# Side-chain choices in a minibinder for MOB kinase activator 3B

The target is MOB kinase activator 3B.

Target sequence: MSIALKQVFNKDKTFRPKRKFEPGTQRFELHKRAQASLNSGVDLKAAVQLPSGEDQNDWVAVHVVDFFNRINLIYGTICEFCTERTCPVMSGGPKYEYRWQDDLKYKKPTALPAPQYMNLLMDWIEVQINNEEIFPTCVGVPFPKNFLQICKKILCRLFRVFVHVYIHHFDRVIVMGAEAHVNTCYKHFYYFVTEMNLIDRKELEPLKEMTSRMCH

Starting binder sequence: MKRVLDQFSEEERKKFVELYKRYKEAVKKPPKEGIEEEYEVLLELRKAGVNLEKLMEELKEEV

This is the structural model for those sequences.
């Protein structure tokens, strides 16, 4: 049995919400403001705009954590249908193959089954979100100078989860009755990354037609 | 063919029916609230140790 399959079936690691903001911190208050903005009846395009007087890195940080948690939950609802048998290579249809690369076991781009790719991806993001040198929680500790570049890579990899779910597992999302939730989360994600210029346009190509119909 | 539910007690079946009802309500909520509840229900149903898709289909018939 591959290590990726073992990790996918470990309920303590794969399907828990990850990081939460501690009450009384700046990030907790900004997260609350981000949620209140979404609940105010404004459209999603307005809701993703940086609030007046707020720091861009703080705004991006709270959204990256929120998207990580939400996308992890979305994948967790259909992960039983994503197996080494059904998805032997992480992909977005026949045109797009996604290879994993990190600074550990996979130093060269490596083709992996989708469930193994997802587990490595979620762990890789979790490590960075929990790293105080990248996502500081203490007042007055600045983000690293390359913070937005790091977030751009995280969001690009999170987008690939949407690609895989939409192309390979959306029939299961519909059977589960969760299509409106996945669509709303994707719309929110798309508006955010385009507003903040945090994803290269060519990365969006696999869902270009769907995105156009959904978002105009 | 035997149903997945047949291996469970009446009390366990009642618990699963209530969990399924929570799931159906969660999918109706805004995504912010609903997605986490959906996941929590599925996590509890997975503890049954059976094929989740078959369990969900059988519970749909019970409701």
């Amino acid at each position: 049995m591959s290590i990726a399959l073992k990790q996918v079936f470990n309920k303590d690691k794969t399907f828990r919400p990850k990081r939460k903001f501690e009450p009384g911190t700046q990030r907790f208050e900004l997260h609350k403001r981000a949620q209140a903005s979404l609940n105010s009846g404004v459209d999603l395009k307005a809701a993703v705009q940086l609030p007046s007087g707020e720091d861009q890195n703080d705004w991006v940080a709270v959204h990256v954590v929120d998207f990580f948690n939400r996308i992890n939950l979305i994948y967790g609802t259909i992960c039983e249908f994503c197996t080494e048998r059904t998805c032997p290579v992480m992909s977005g249809g026949p045109k797009y193959e996604y290879r994993w690369q990190d600074d550990l076991k996979y130093k060269k781009p490596t083709a992996l089954p989708a469930p193994q790719y997802m587990n490595l991806l979620m762990d890789w993001i979790e490590v960075q979100i929990n790293n105080e040198e990248i996502f500081p929680t203490c007042v007055g500790v600045p983000f690293p100078k390359n913070f937005l570049q790091i977030c751009k890579k995280i969001l690009c990899r999170l987008f690939r989860v949407f690609v895989h779910v939409y192309i390979h597992h959306f029939d299961r999302v519909i059977v589960m009755g969760a299509e409106a939730h996945v669509n709303t989360c994707y719309k929110h994600f798309y508006y955010f990354v385009t507003e903040m210029n945090l994803i290269d346009r060519k990365e969006l190509e696999p869902l270009k037609e769907m995105t156009s119909r959904m978002c105009h | 063919m035997k149903r997945v539910l047949d291996q469970f007690s009446e009390e366990e079946r009642k618990k699963f029916v209530e969990l399924y009802k929570r799931y159906k309500e969660a999918v109706k909520k805004p995504p912010k609230e609903g997605i986490e509840e959906e996941y929590e229900v599925l996590l509890e149903l997975r503890k049954a140790g059976v094929n989740l898709e078959k369990l969900m289909e059988e519970l749909k018939e019970e409701v």

All structures and outcomes here are computed predictions, and none has been checked by experiment.

## Helix 2 beside target His181

Q: Binder Glu38, in helix 2, hydrogen-bonds to target His181. What does Glu38Arg do?

A: Predicted affinity falls, and the starting sequence remains the working design. The variant has no reliable modelled pose. A long, positively charged side chain probably suits this spot beside the histidine poorly.

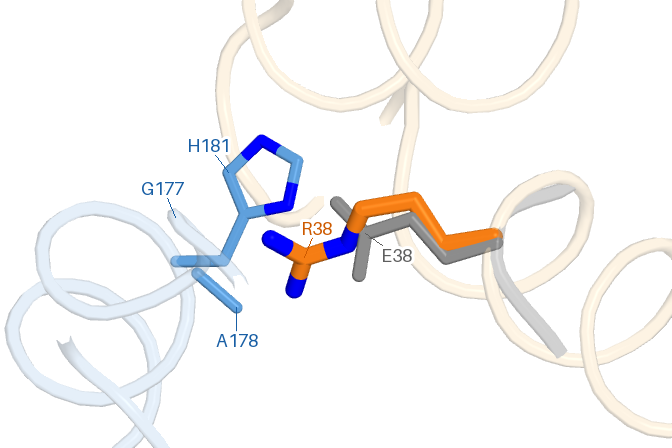
Glu38Arg laid onto the starting pose near target Gly177, Ala178 and His181, with the old side chain gray, the new one orange and target residues blue. Only one of the repeated predictions is pictured each time, with dashes for its possible hydrogen bonds; only those that persist from model to model count as bonds in the text.

Q: Binder Ile35, a turn earlier in helix 2, rests against target Arg70, Leu73, Ile74 and His181. How does Ile35Ser fare?

A: It lowers predicted affinity, and the binder can no longer be placed with confidence. Small, polar serine would likely leave this largely nonpolar patch uncovered.

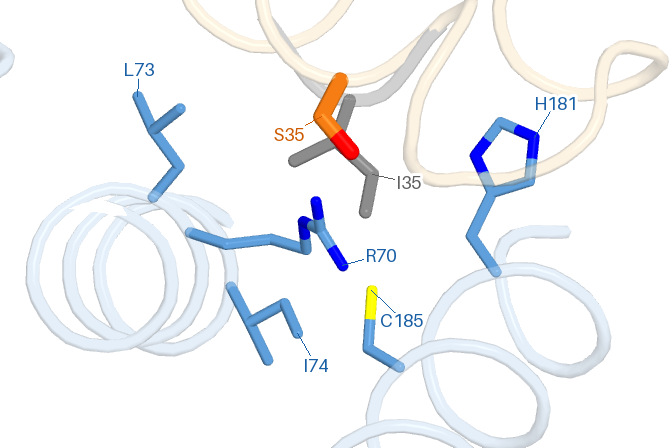
Ile35Ser laid onto the starting pose, with target Arg70, Leu73, Ile74 and His181.

Q: What if Ile35Tyr puts an aromatic ring against those same target residues?

A: Predicted affinity falls here too, with no dependable pose. The site may be selective about shape, so that a broad, rigid ring with a polar tip cannot stand in for an aliphatic chain.

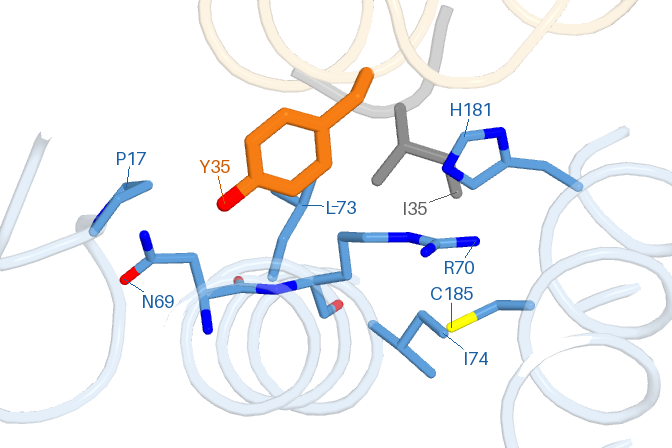
Ile35Tyr among target Arg70, Leu73, Ile74, His181 and Cys185.

Q: Glu38Met exchanges the binder's hydrogen-bonding partner for target His181 for a nonpolar side chain. What follows?

A: Predicted affinity rises, and this variant becomes the working design. Met38 lies against target Ala178 and His181. Elsewhere, binder Val27 loses its packing with target Gly177, binder Ile35 leaves target Arg70, and the backbone of binder Lys29 gives up a hydrogen bond to His181. A gain despite these losses suggests that an uncharged, flexible chain suits position 38 better than either charge.

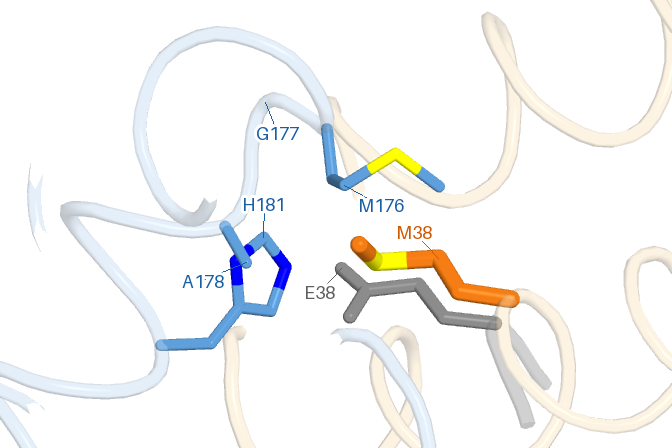
Glu38Met beside target Met176, Gly177, Ala178 and His181.

## The flanks of the interface

Q: Binder Ala26, in helix 1, only grazes target His181. Binder Glu53, in helix 3, contacts target Phe81 and forms a salt bridge with target Arg172. What happens with Ala26Lys and Glu53Met together?

A: Predicted affinity falls sharply, and no trustworthy pose emerges. Methionine cannot keep the salt bridge, and lysine may crowd the space near His181. Either mutation, or both, could be responsible.

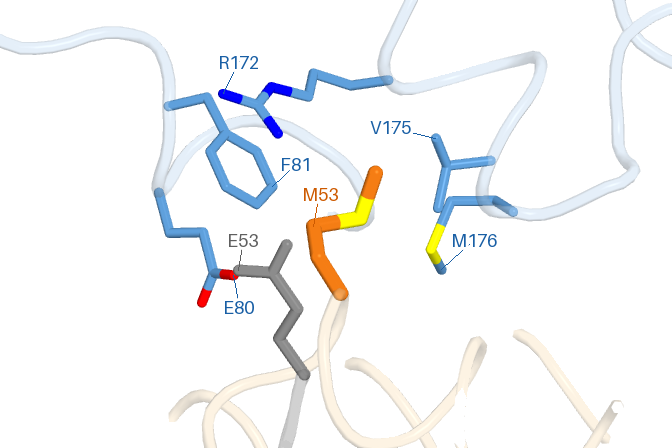
Glu53Met with target Glu80, Phe81, Arg172, Val175 and Met176.

Q: Binder Glu36, in helix 2, leans on target Leu73. What is the effect of Glu36Asp, which keeps the charge on a shorter chain?

A: There is a large fall in predicted affinity, and the binder's placement becomes uncertain. Aspartate has less reach and is generally less favorable in a helix. Both may matter, though the contact with Leu73 hardly explains so large an effect.

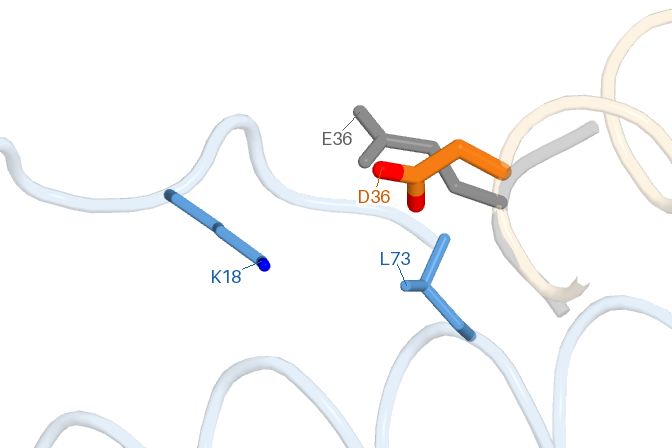
Glu36Asp laid onto the working design's pose, near target Lys18 and Leu73.

Q: In helix 1, binder Tyr23 rests on target Met176 and hydrogen-bonds to its backbone, while binder Val27 brushes target Met176, Gly177 and His181. How does the pair Tyr23Phe and Val27Ile perform?

A: Predicted affinity drops steeply, leaving no reliable pose. Phenylalanine lacks the hydroxyl needed for the hydrogen bond, and isoleucine adds bulk close to the target. The missing hydroxyl is a plausible cause, but this variant cannot separate the two mutations.

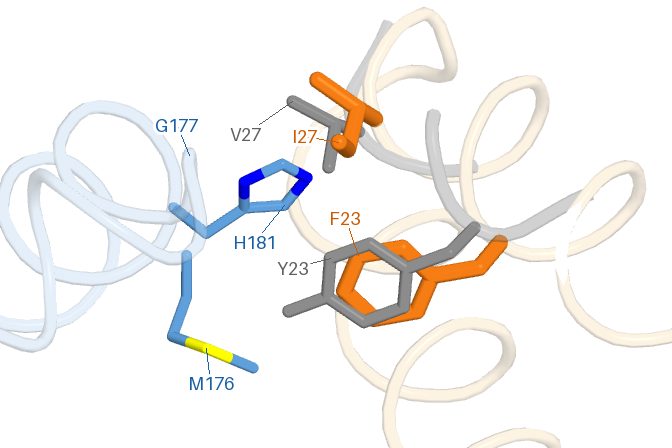
Tyr23Phe and Val27Ile near target Met176, Gly177 and His181.

## Around target Gly76, Thr77 and Glu80

Q: Binder Leu42, in helix 2, touches target Thr77 and Met176. What comes of Leu42Thr?

A: Predicted affinity stays about level, so the working design keeps leucine. Thr42 still reaches Met176 but loses Thr77, and binder Glu53 gains a contact with target Val175. The position appears to tolerate a smaller, more polar residue.

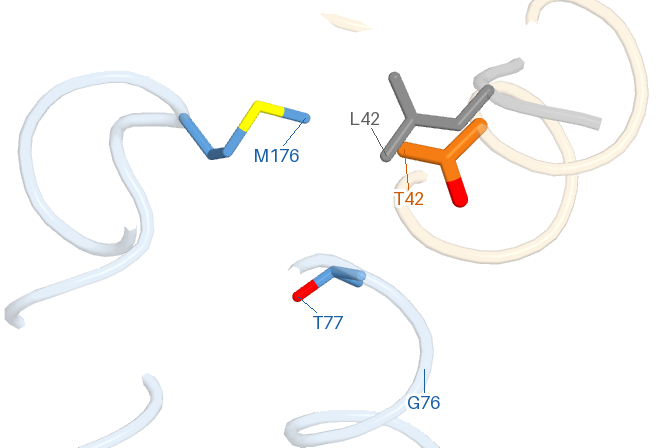
Leu42Thr with target Gly76, Thr77 and Met176.

Q: Binder Leu52, in helix 3, makes only glancing contact with target Glu80. Where does Leu52Glu lead?

A: It leads to a steep fall in predicted affinity, without a convincing pose. The new carboxylate may repel Glu80, or losing leucine may disturb packing between the binder's own helices. Light contact with the target does not mean that a position accepts any residue.

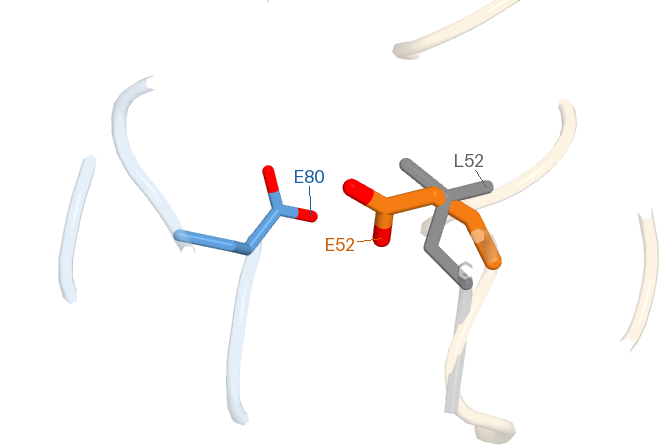
Leu52Glu laid onto the working design's pose, beside target Glu80.

Q: Binder Arg46, in helix 2, hydrogen-bonds to the backbone of target Gly76 and lies against target Glu80, forming a salt bridge. What does Arg46Gln do?

A: Predicted affinity falls a long way, and the complex is no longer modelled with confidence. Glutamine can donate hydrogen bonds, but it is shorter and neutral, so it probably cannot replace arginine's link to both partners.

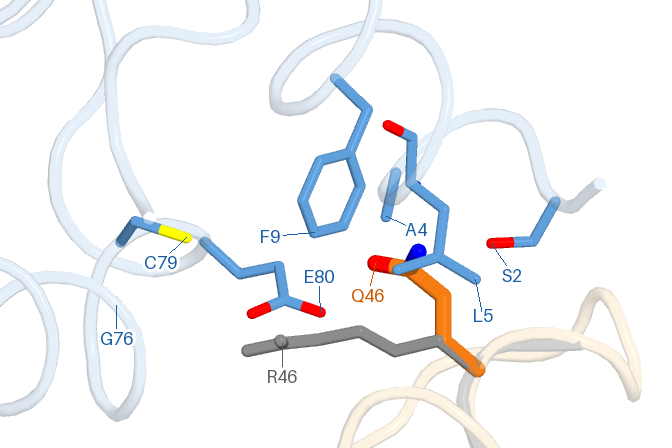
Arg46Gln laid onto the working design's pose, with target residues including Gly76, Cys79 and Glu80.

Q: And Arg46Ile, which offers target Gly76 and Glu80 a nonpolar side chain?

A: Again predicted affinity falls sharply, with no settled pose. Isoleucine's side chain can make neither the salt bridge nor the hydrogen bond. Together, the two replacements suggest that this site depends on positive charge and reach.

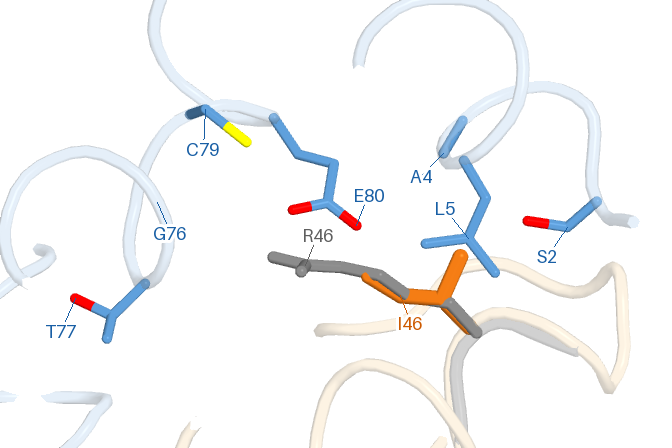
Arg46Ile with target residues including Gly76, Thr77, Cys79 and Glu80.

Q: In the working design, binder Tyr39 in helix 2 sits against target Phe15, Leu73, Gly76 and Thr77. What happens when Tyr39Phe removes its hydroxyl?

A: Predicted affinity falls, and the binder shifts on the target. Phe39 keeps Leu73 and Thr77 but trades Phe15 and Gly76 for target Ile74, Ala178, His181 and Val182. Binder Lys32 loses a hydrogen bond to target Gln35 and reaches target Val42 and Leu44, while binder Glu33 meets target Asn39. Packing is lost between binder Tyr23 and target Met176, and between binder Ile35 and target Leu73. The hydroxyl may help keep the ring, and with it the binder, in the earlier position.

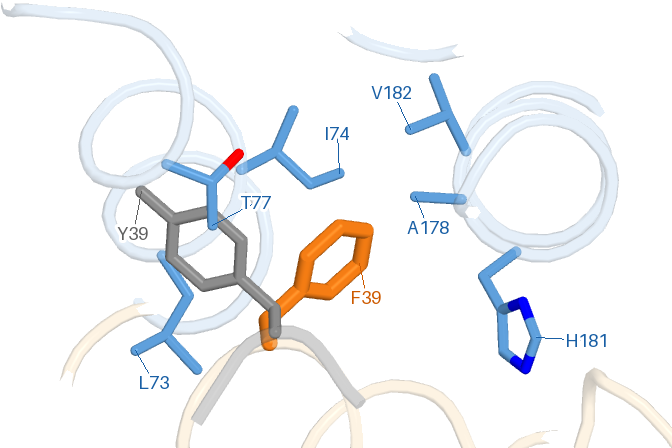
Tyr39Phe with the earlier binder laid onto the new pose, near target Leu73, Ile74, Thr77, Ala178, His181 and Val182.

Q: How does Tyr39Trp, a larger ring for the same surface around target Phe15 and Leu73, compare with the working design?

A: The fall in predicted affinity is large, and the pose is uncertain. Tryptophan may be too bulky here. Both aromatic swaps point to a preference for tyrosine's particular size and polar tip.

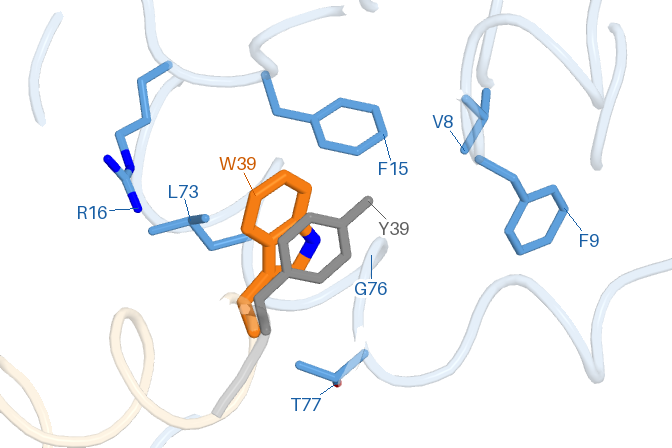
Tyr39Trp with target residues including Phe15, Arg16, Leu73, Gly76 and Thr77.

## The binder's loop and the adjoining helix ends

Q: Binder Pro31, in the loop, contacts target Ala180, His181 and Thr184. Binder Lys32, at the start of helix 2, hydrogen-bonds to target Gln35, forms a salt bridge with target Asp66 and lies against the like-charged target Arg70. What do Pro31Val and Lys32Pro do together?

A: They raise predicted affinity, and both join Met38 in the working design. Val31 nestles against target Leu38, His181, Thr184 and Cys185, and Pro32 touches Gln35. The backbones of binder Val27 and Lys29 regain hydrogen bonds to His181. Valine may fill the surface better, while proline removes a repulsion and often suits a helix's first turn. Neither mutation can be credited alone.

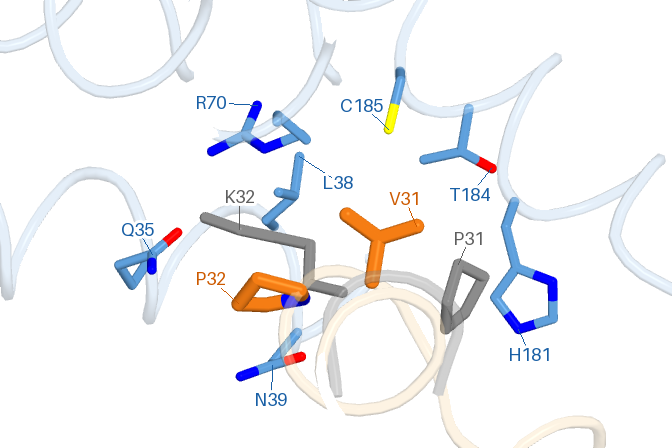
Pro31Val and Lys32Pro with target residues including Gln35, Leu38, Arg70, His181, Thr184 and Cys185.

Q: Binder Ile35 now contacts target Leu73 and Ile74. What is the result of Ile35Met?

A: Predicted affinity rises, and Met35 is carried forward. It keeps both contacts and extends to target Arg70, His181 and Cys185. Binder Pro30 now meets target Asn39 and binder Val31 meets Arg70, while binder Glu36 leaves Leu73 and binder Met38 leaves His181. A flexible, unbranched chain seems to follow this surface better than isoleucine, serine or tyrosine.

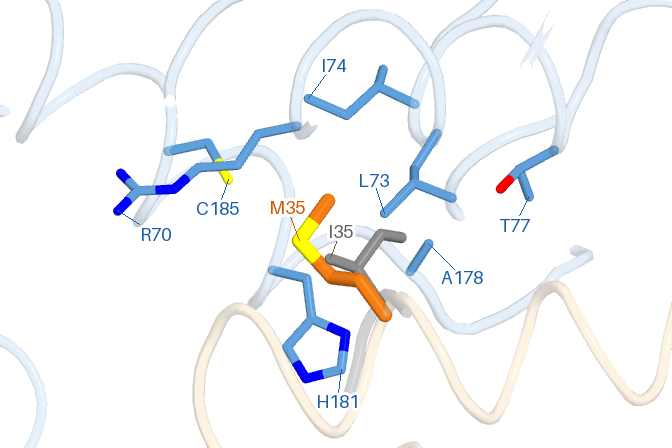
Ile35Met among target residues including Arg70, Leu73, Ile74, His181 and Cys185.

Q: Binder Val27, near the end of helix 1, hydrogen-bonds through its backbone to target His181. How does Val27Ser fare?

A: Predicted affinity is essentially unchanged, and valine stays. Ser27 makes the same hydrogen bond. Because the backbone supplies it, the swap of side chains probably matters little.

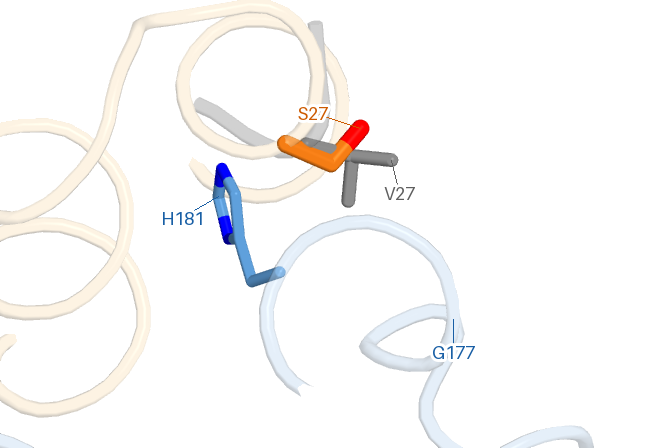
Val27Ser beside target Gly177 and His181.

Q: Binder Met35 spans target Arg70, Leu73, Ile74, His181 and Cys185. What does Met35Asp do?

A: Predicted affinity falls steeply and no credible pose remains, so methionine stays. Although Arg70 is a possible charge partner, aspartate would likely give up the nonpolar packing and bury a charge beside Leu73 and Ile74.

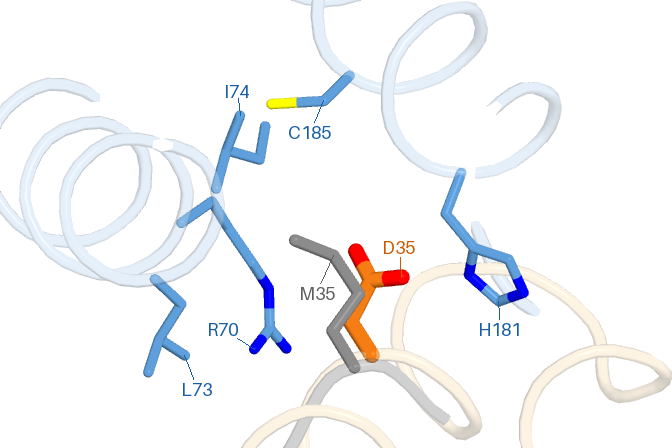
Met35Asp among target Arg70, Leu73, Ile74, His181 and Cys185.

## The whole interface

The best design of the series carries Pro31Val, Lys32Pro, Ile35Met and Glu38Met, and its predicted affinity is far above that of the start.

Final binder sequence: MKRVLDQFSEEERKKFVELYKRYKEAVKKPVPEGMEEMYEVLLELRKAGVNLEKLMEELKEEV

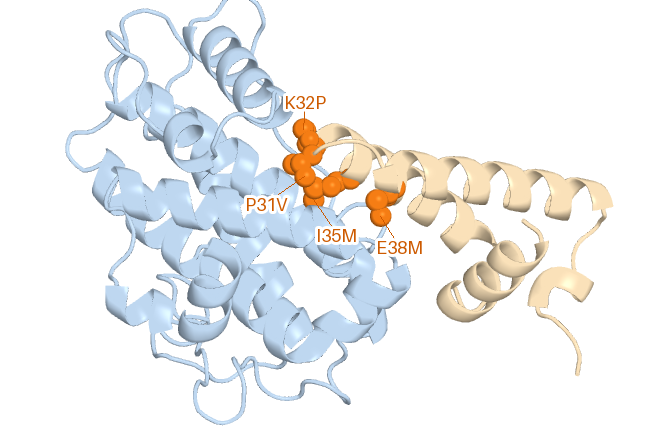
The final complex, with the target pale blue, the binder pale orange and the side chains that differ from the start as orange spheres.

The predictions favor flexible, nonpolar side chains around target His181: methionine at binder position 35, reaching from target Leu73 and Ile74 to Cys185, and methionine at position 38, against target Ala178. Binder Val31 and Pro32 are favored as a pair, with the nearby backbone hydrogen-bonding to His181.

Further along helix 2, they favor binder Tyr39 against target Phe15 and Leu73, and binder Arg46 linking target Gly76 and Glu80. Binder Glu36 and Leu52 are best retained. Binder Tyr23, bonded to target Met176, and Glu53, paired with target Arg172, also look worth keeping, though the evidence comes only from double mutations. Binder position 27 tolerates serine and position 42 threonine.

On the binder, the predictions argue against serine, tyrosine or aspartate at 35, aspartate at 36, arginine at 38, phenylalanine or tryptophan at 39, loss of the positive charge at 46, and a negative charge at 52 beside target Glu80.